Designing a minibinder against a Pseudovibrio DUF4265 domain-containing protein

Target sequence: MTSPRDIFEISLPLNPQDWHGYTSEQVWASAVGDGRYKLENTPFFAHGLALGDVVRARKSKGKLLFEAVMTPSGHATYRIIIEDEASPEEVNQFWGRLDALGCTCEDIEGDLPLFSIDVPPGIDLDTVRARLQEGEDYGVWSFEEACCPA

Starting binder sequence: MKTLEEEVNEFMREIYREARKATSFEEARKLRRKFVKFARELNKKEYDKEDIKKEIKILEEQYKATKEAEIRNKSFLLNLYSNAIYRLKRKLK

Predicted complex (target, then binder):
């Protein structure tokens, strides 16, 4: 995160009929002009968005509402849900394989064992998916893809 | 003994029906666990490569139809179809 002076909260629409029950999710973004914002963290529920995407948002009733992705960043977004039976040592072992590739993660605050994973541009997505599948097959997590360039 | 097509499509039909009813994190997590258990058993079995190619095509058609549908938990289901397709493609190597 760079200067906090230009950090804004953008509301991402969600379908409340989905399993999570939410109507929206908030993400941090920095202004880049002309109603455009660069995402500064990775969403936990929204699909089709990644860290660093430049999006258009409009002000409505004191909130910034997401409208469209204007410039994709080239990052990908995955999510993992840690299994209750997995030991911290096992999780760290499988996470270490993704960390070694340059992936980072952010945990959702609260009781959910959910992590959002950012994959910077230039990392081989086939390798990332293989490492995620290894953890799933071993039983330490399940995963999903939320945004994948190309 | 069921064919690959019967085994996978019957299972995915069941998952599809259940996903349309899931309204909580725990319900969705339970369905994902059910899918992973099925997928691990599928990994262990050997199938004719032409049967695998046929089933991948069927799943890709189901993925496309689901993407166009107005249904609950669409993204959740799309990810399960994608996972199944990925696993079957690995069997072709």
């Amino acid at each position: 995160m760079t200067s906090p002076r230009d950090i804004f909260e953008i509301s991402l629409p969600l379908n409340p009929q989905d399993w999570h029950g939410y109507t929206s999710e908030q993400v941090w973004a920095s202004a880049v002009g002309d109603g455009r914002y660069k995402l500064e963290n990775t969403p936990f529920f929204a699909h089709g968005l990644a860290l660093g995407d430049v999006v258009r948002a409009r002000k409505s009733k004191g909130k910034l509402l997401f409208e469209a992705v204007m410039t994709p960043s080239g990052h990908a977004t995955y999510r993992i849900i840690i299994e209750d039976e997995a030991s911290p040592e096992e999780v760290n072992q499988f996470w270490g394989r993704l960390d070694a590739l340059g992936c980072t993660c952010e945990d959702i605050e609260g009781d959910l064992p959910l992590f959002s994973i950012d994959v910077p541009p230039g990392i081989d997505l086939d390798t990332v998916r293989a490492r995620l599948q290894e953890g799933e097959d071993y039983g330490v997590w399940s995963f999903e893809e939320a945004c994948c360039p190309a | 003994m069921k064919t690959l097509e019967e085994e996978v499509n019957e299972f995915m039909r069941e998952i599809y029906r259940e996903a349309r009813k899931a309204t909580s994190f725990e319900e969705a997590r339970k369905l994902r666990r059910k899918f992973v258990k099925f997928a691990r058993e599928l990994n262990k079995k050997e199938y004719d490569k032409e049967d695998i190619k046929k089933e991948i095509k069927i799943l890709e058609e189901q993925y496309k139809a689901t993407k166009e549908a107005e249904i609950r938990n669409k993204s959740f289901l799309l990810n399960l179809y994608s996972n199944a397709i990925y696993r079957l493609k690995r069997k072709l190597k």

All structures and outcomes here come from computed predictions of the interface, not from measurements.

Round 1. How would you characterise the impact of the binder substitutions A22P and R29F on the bound state? Prediction: it is destabilised, so the starting design remains the parent, the best design so far. Loop residue A22 only grazes the target, and proline makes no steady contact. On helix 2, F29 packs against target W19, I81, L112 and P113, but loses arginine's salt bridge to D84 and hydrogen bond to the I82 backbone. That trade may be unfavourable, though the proline could also contribute.

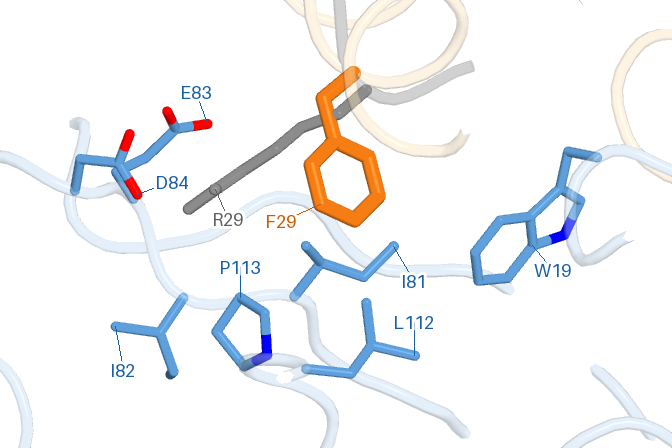
R29F, with the old side chain in gray, the new in orange, and target residues including W19, I81, I82 and D84 in blue. Only one of the repeated predictions is pictured each time, with dashes for its possible hydrogen bonds; a bond that most other predictions lack is treated as absent in the text.

Round 2. What happens to affinity when F25I and N73Q are introduced into the binder? Prediction: affinity falls. F25 on helix 2 lies against target W19, I81, L112 and P113, whereas the smaller isoleucine gives up I81 and P113 and picks up H20. In the binder's loop, Q73 still bonds to the target's W19 backbone. Reduced hydrophobic packing is a plausible cause, but neither substitution is tested alone.

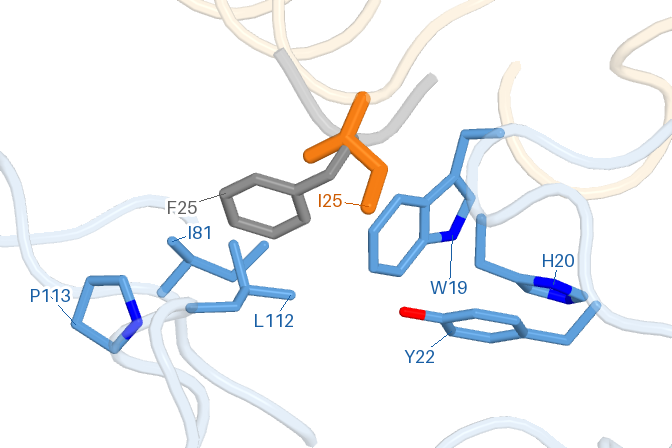
F25I beside target W19, H20, I81, L112 and P113.

Round 3. Is the interaction likely to be reinforced by S24N and Y86F? Prediction: no, it is likely left about as it is, and the parent stays. Loop residue 24 keeps its backbone hydrogen bond to target W19. On helix 4, F86 lacks tyrosine's hydroxyl but retains a ring against target R129 and Q133, adding D126 and A130 with no evident net benefit.

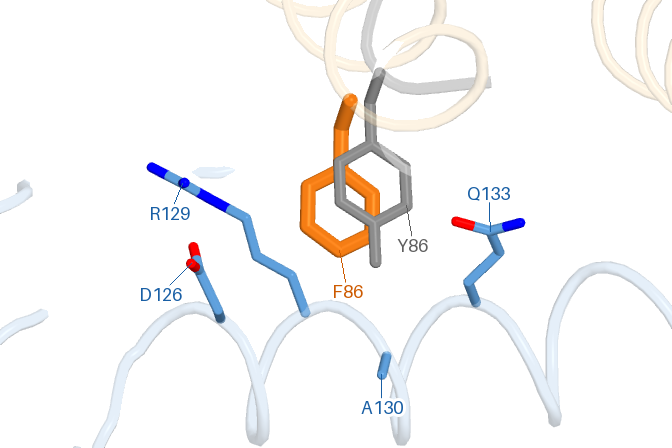
Y86F beside target D126, R129, A130 and Q133.

Round 4. How does Y47F affect the bound state? Prediction: it is essentially unaltered, and the substitution is not kept. Neither ring at this loop position makes steady contact with the target, which probably explains why the hydroxyl matters so little.

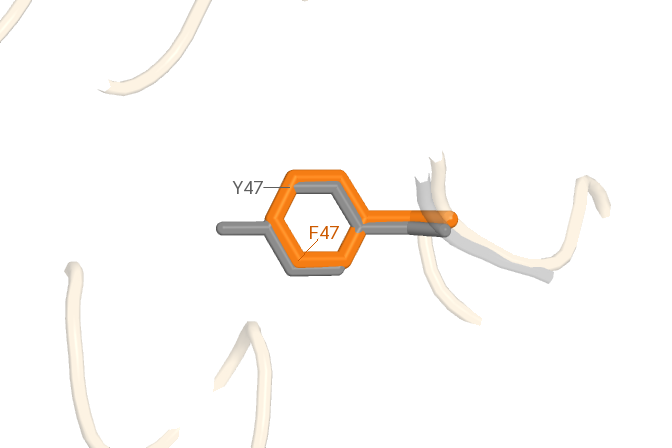
Y47F, with no target residue close enough to draw.

Round 5. What happens to affinity with N73V and N79K? Prediction: affinity falls sharply. In the parent, loop residue N73 bonds to target D18 and W19, while N79 on helix 4 rests against target E144 and bonds to the E145 backbone. Valine has no polar side chain, and lysine is much longer than asparagine. Either might disturb the fit, but the variant cannot be placed reliably on the target, so its contacts are unknown.

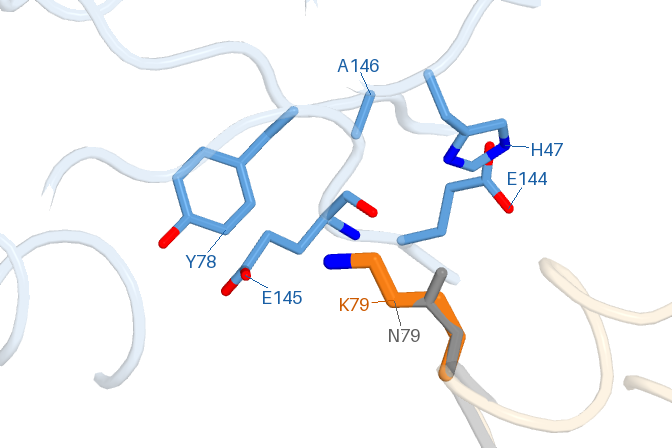
N79K laid onto the parent's pose, near target H47, E144 and E145.

Round 6. Is N79H likely to reinforce the interaction? Prediction: no, it is likely to undermine it severely. Histidine keeps the bond to the target's E145 backbone and adds bonding and packing at F143, while binder S82 gains a bond to target R129. These contacts do not explain the loss. Perhaps the site beside this target strand suits a compact amide better than a larger group, which would also fit round 5.

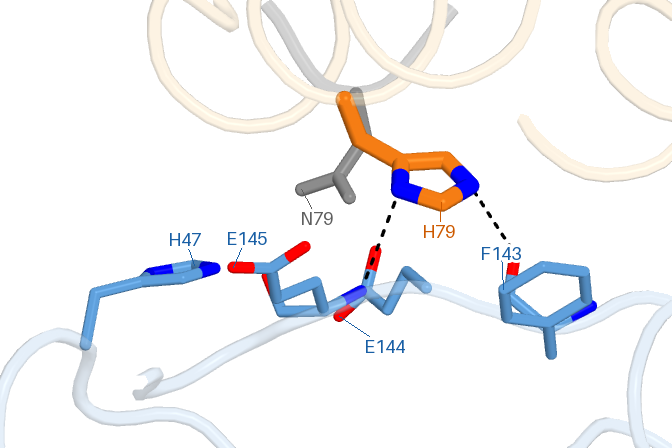
N79H beside target H47, F143, E144 and E145.

Round 7. How would you characterise the impact of N83Q and Y86K on the bound state? Prediction: it is greatly destabilised. Both positions on helix 4 face a target helix, where N83 bonds to target E136 and Y86 lies across R129 and Q133. No trustworthy arrangement emerges for the variant. A longer amide might misalign the bond, or lysine might be repelled by target R129.

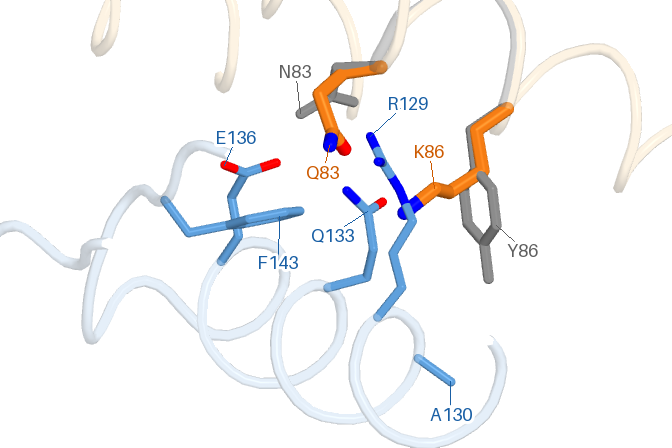
N83Q and Y86K laid onto the parent's pose, near target R129, Q133 and E136.

Round 8. What happens to affinity when R29F and R87Q are introduced? Prediction: affinity drops steeply. The parent's R29 pairs with target D84, and R87 on helix 4 with target E136 and D137. The variant's position is uncertain, but removing positive charge from both helices plausibly leaves a poor match to this acidic surface.

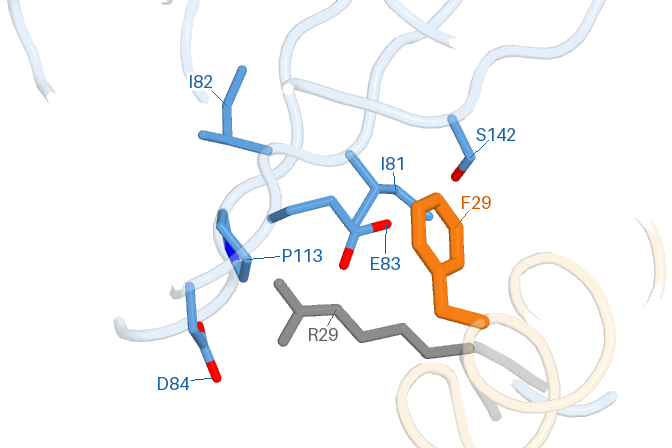
R29F laid onto the parent's pose, near target I81, I82, E83 and D84.

Round 9. Are R29L and R32K likely to reinforce the interaction? Prediction: no, they likely undermine it. On helix 2, L29 loses arginine's contacts with target I81, I82 and D84 and merely brushes S142. K32 keeps the contacts with target S142 and the F143 backbone, but its salt bridge moves from E144 to E136. Binder backbone bonds to target D18 and W19 also disappear, so the cost may be spread across the interface.

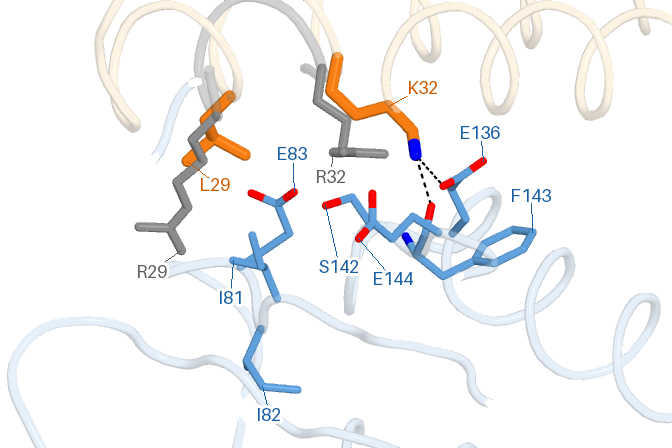
R29L and R32K near target I81, E136, S142, F143 and E144.

Round 10. What does A28R do to the bound state? Prediction: it is strongly destabilised. Alanine on helix 2 sits against target W19, and arginine keeps that packing while bonding to the W19 backbone. Other hydrogen bonds form too, but binder S24 and R72 lose backbone bonds at target W19 and Q17, and binder R32 loses its salt bridge to E144. A bulky residue here seems to unsettle the surrounding fit.

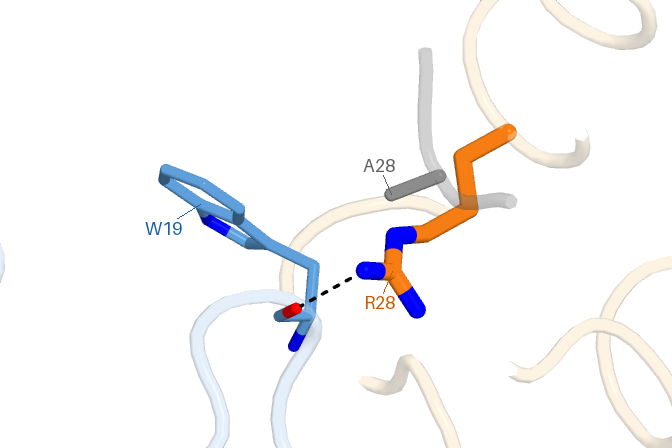
A28R beside target W19.

Round 11. What happens to affinity with F25D? Prediction: affinity falls. Aspartate still touches target W19 and L112 but no longer reaches I81 or P113, and the same neighbouring bonds are lost as in round 10. A short, charged side chain is a poor partner for a hydrophobic patch. Since isoleucine also misses I81 and P113, the ring's reach probably matters as well.

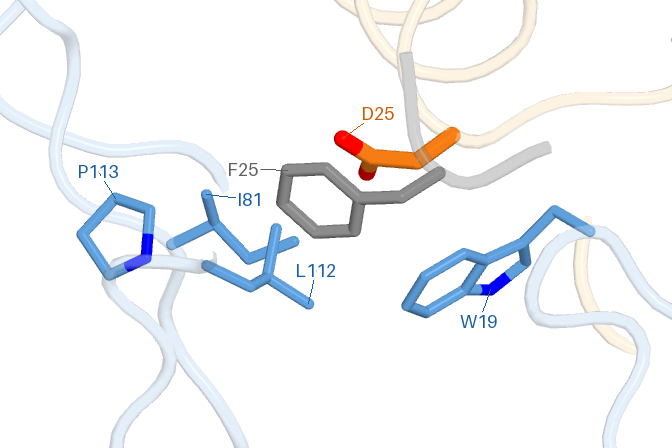
F25D beside target W19, I81, L112 and P113.

Round 12. Is the interaction likely to be reinforced by T23K and N43Q? Prediction: yes, it is likely reinforced, and this variant becomes the parent. Loop residue 23 only skims target W19 before and after, while residue 43 on helix 2 gives up a marginal contact with target D137. The contacts offer no explanation. Extra positive charge might suit the acidic target, but neither substitution can be credited alone.

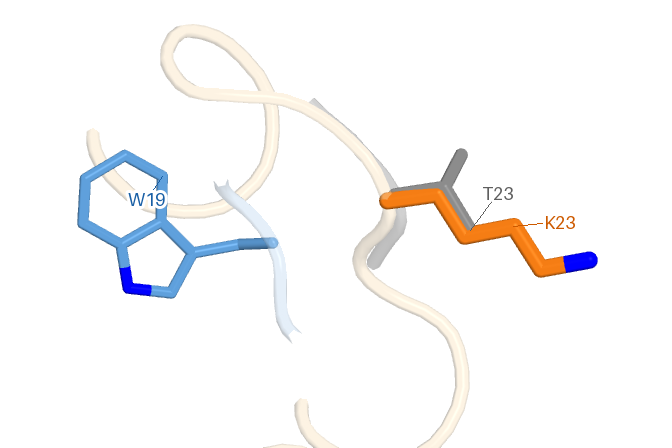
T23K beside target W19.

Round 13. How would you characterise the impact of R20E on the bound state? Prediction: it is stabilised, and R20E joins the parent. Neither residue at this helix 1 position steadily touches the target, and binder R87 loses a hydrogen bond to target Q133. The contacts leave the gain unexplained, so the effect may be indirect.

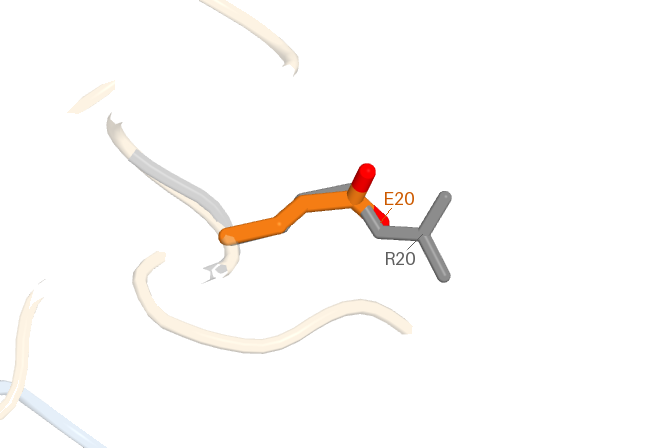
R20E, with no target residue close enough to draw.

Round 14. What happens to affinity when S24N and Y86F are introduced into this parent? Prediction: affinity falls. F86 meets the same target residues as in round 3, but now N24 loses the backbone bond to target W19. The salt bridge this parent makes between binder R90 and target D137 also goes. The same substitutions can apparently be tolerated in one background and costly in another.

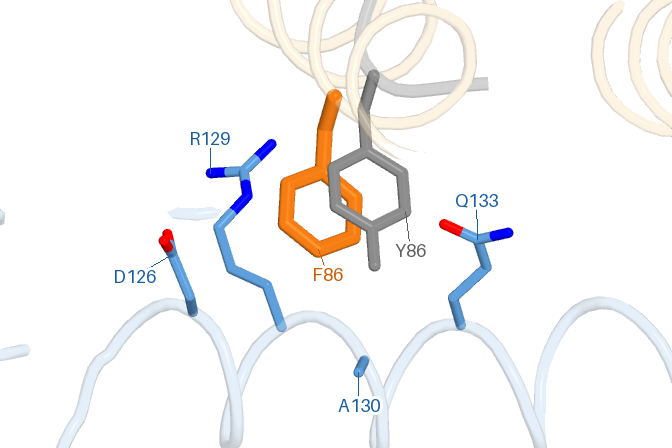
Y86F near target D126, R129, A130 and Q133.

Round 15. Are R29F and R90N likely to reinforce the interaction? Prediction: no, they likely undermine it badly. F29 nestles against target W19, I81 and S142 but cannot make arginine's bonds to I82 and D84. On helix 4, N90 loses the salt bridge to target D137, and binder R32 switches from target E144 to E136. As in round 8, lost charge pairing is a plausible cause.

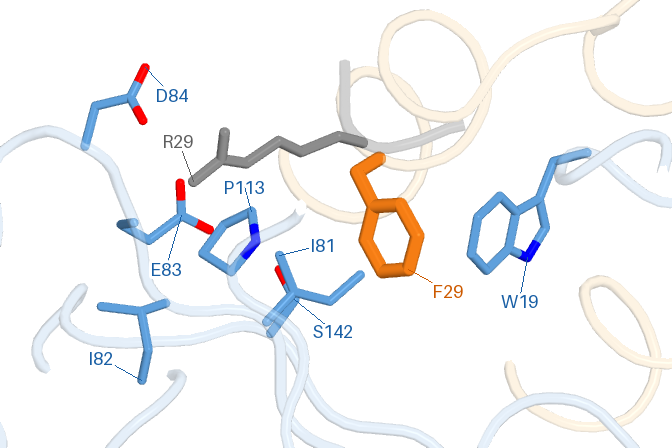
R29F near target W19, I81, I82, D84 and S142.

Round 16. How do K67E and S75Y affect the bound state? Prediction: it is stabilised, and both are carried forward. Position 67 on helix 3 has no steady target contact either way. Position 75 on helix 4 touches target H47 before and after, and tyrosine may offer the histidine ring a broader surface than serine does. An indirect contribution from K67E remains possible.

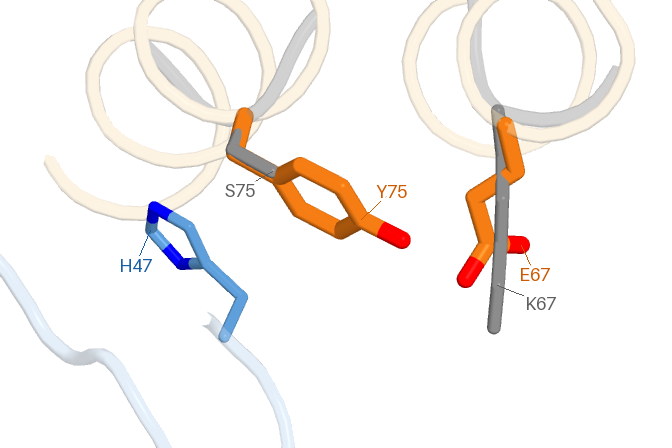
S75Y and K67E, shown with target H47.

Round 17. What happens to affinity with R90Q? Prediction: affinity holds roughly steady, and the parent is retained. Glutamine exchanges the salt bridge to target D137 for a hydrogen bond to Q133. Binder R87 replaces Y86 in packing against Q133, and binder S82 loses its bond to target R129. The charge at position 90 thus looks dispensable, which casts suspicion on R29F in round 15, although asparagine need not behave like glutamine.

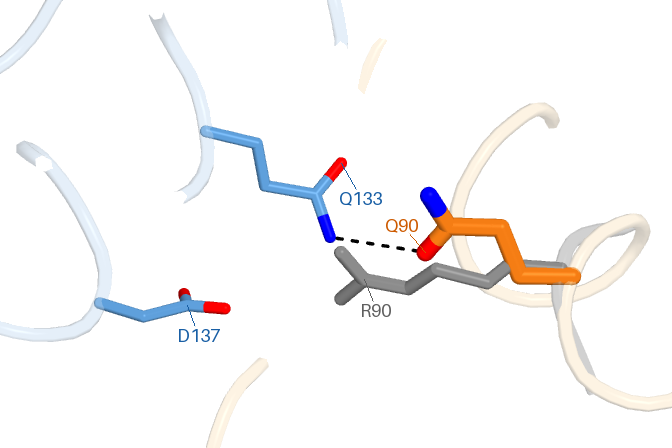
R90Q beside target Q133 and D137.

The best design overall is the parent from round 16, carrying R20E, T23K, N43Q, K67E and S75Y. It is predicted to bind far better than the starting design, and its interface is modelled with confidence.

Final binder sequence: MKTLEEEVNEFMREIYREAEKAKSFEEARKLRRKFVKFARELQKKEYDKEDIKKEIKILEEQYKATEEAEIRNKYFLLNLYSNAIYRLKRKLK

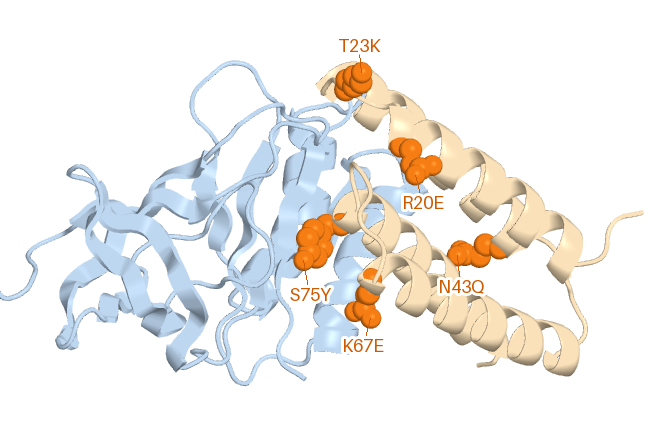
The final complex, with the target in pale blue, the binder in pale orange and the side chains that differ from the start as orange spheres.

What does this target want from a binder? On helix 2, the predictions favour an aromatic F25 against target W19, I81, L112 and P113, with a small A28 beside W19. Arginines supply charge and hydrogen bonds: R29 meets target D84 and the I82 backbone, and R32 meets E144 and the F143 backbone. Binder R33, V36, R40 and loop residue R72 also contact the target, though none is varied here.

Elsewhere, the favoured design keeps compact asparagines at 73, 79 and 83, bonding to target W19, E145 and E136 respectively. It places aromatic rings at 75 and 86 against target H47 and the R129 and Q133 surface, and sets R87 against target E136 and D137. Of these positions, only 79 is tested alone. Position 90 accepts arginine or glutamine, and positions with little or no target contact can also bring predicted gains.

The predictions argue against arginine at 28, histidine at 79 and aspartate at 25, and every variant that replaces R29 fares worse, always alongside another substitution. They favour preserving the existing fit, since a new hydrogen bond or hydrophobic contact does not by itself mean better predicted binding.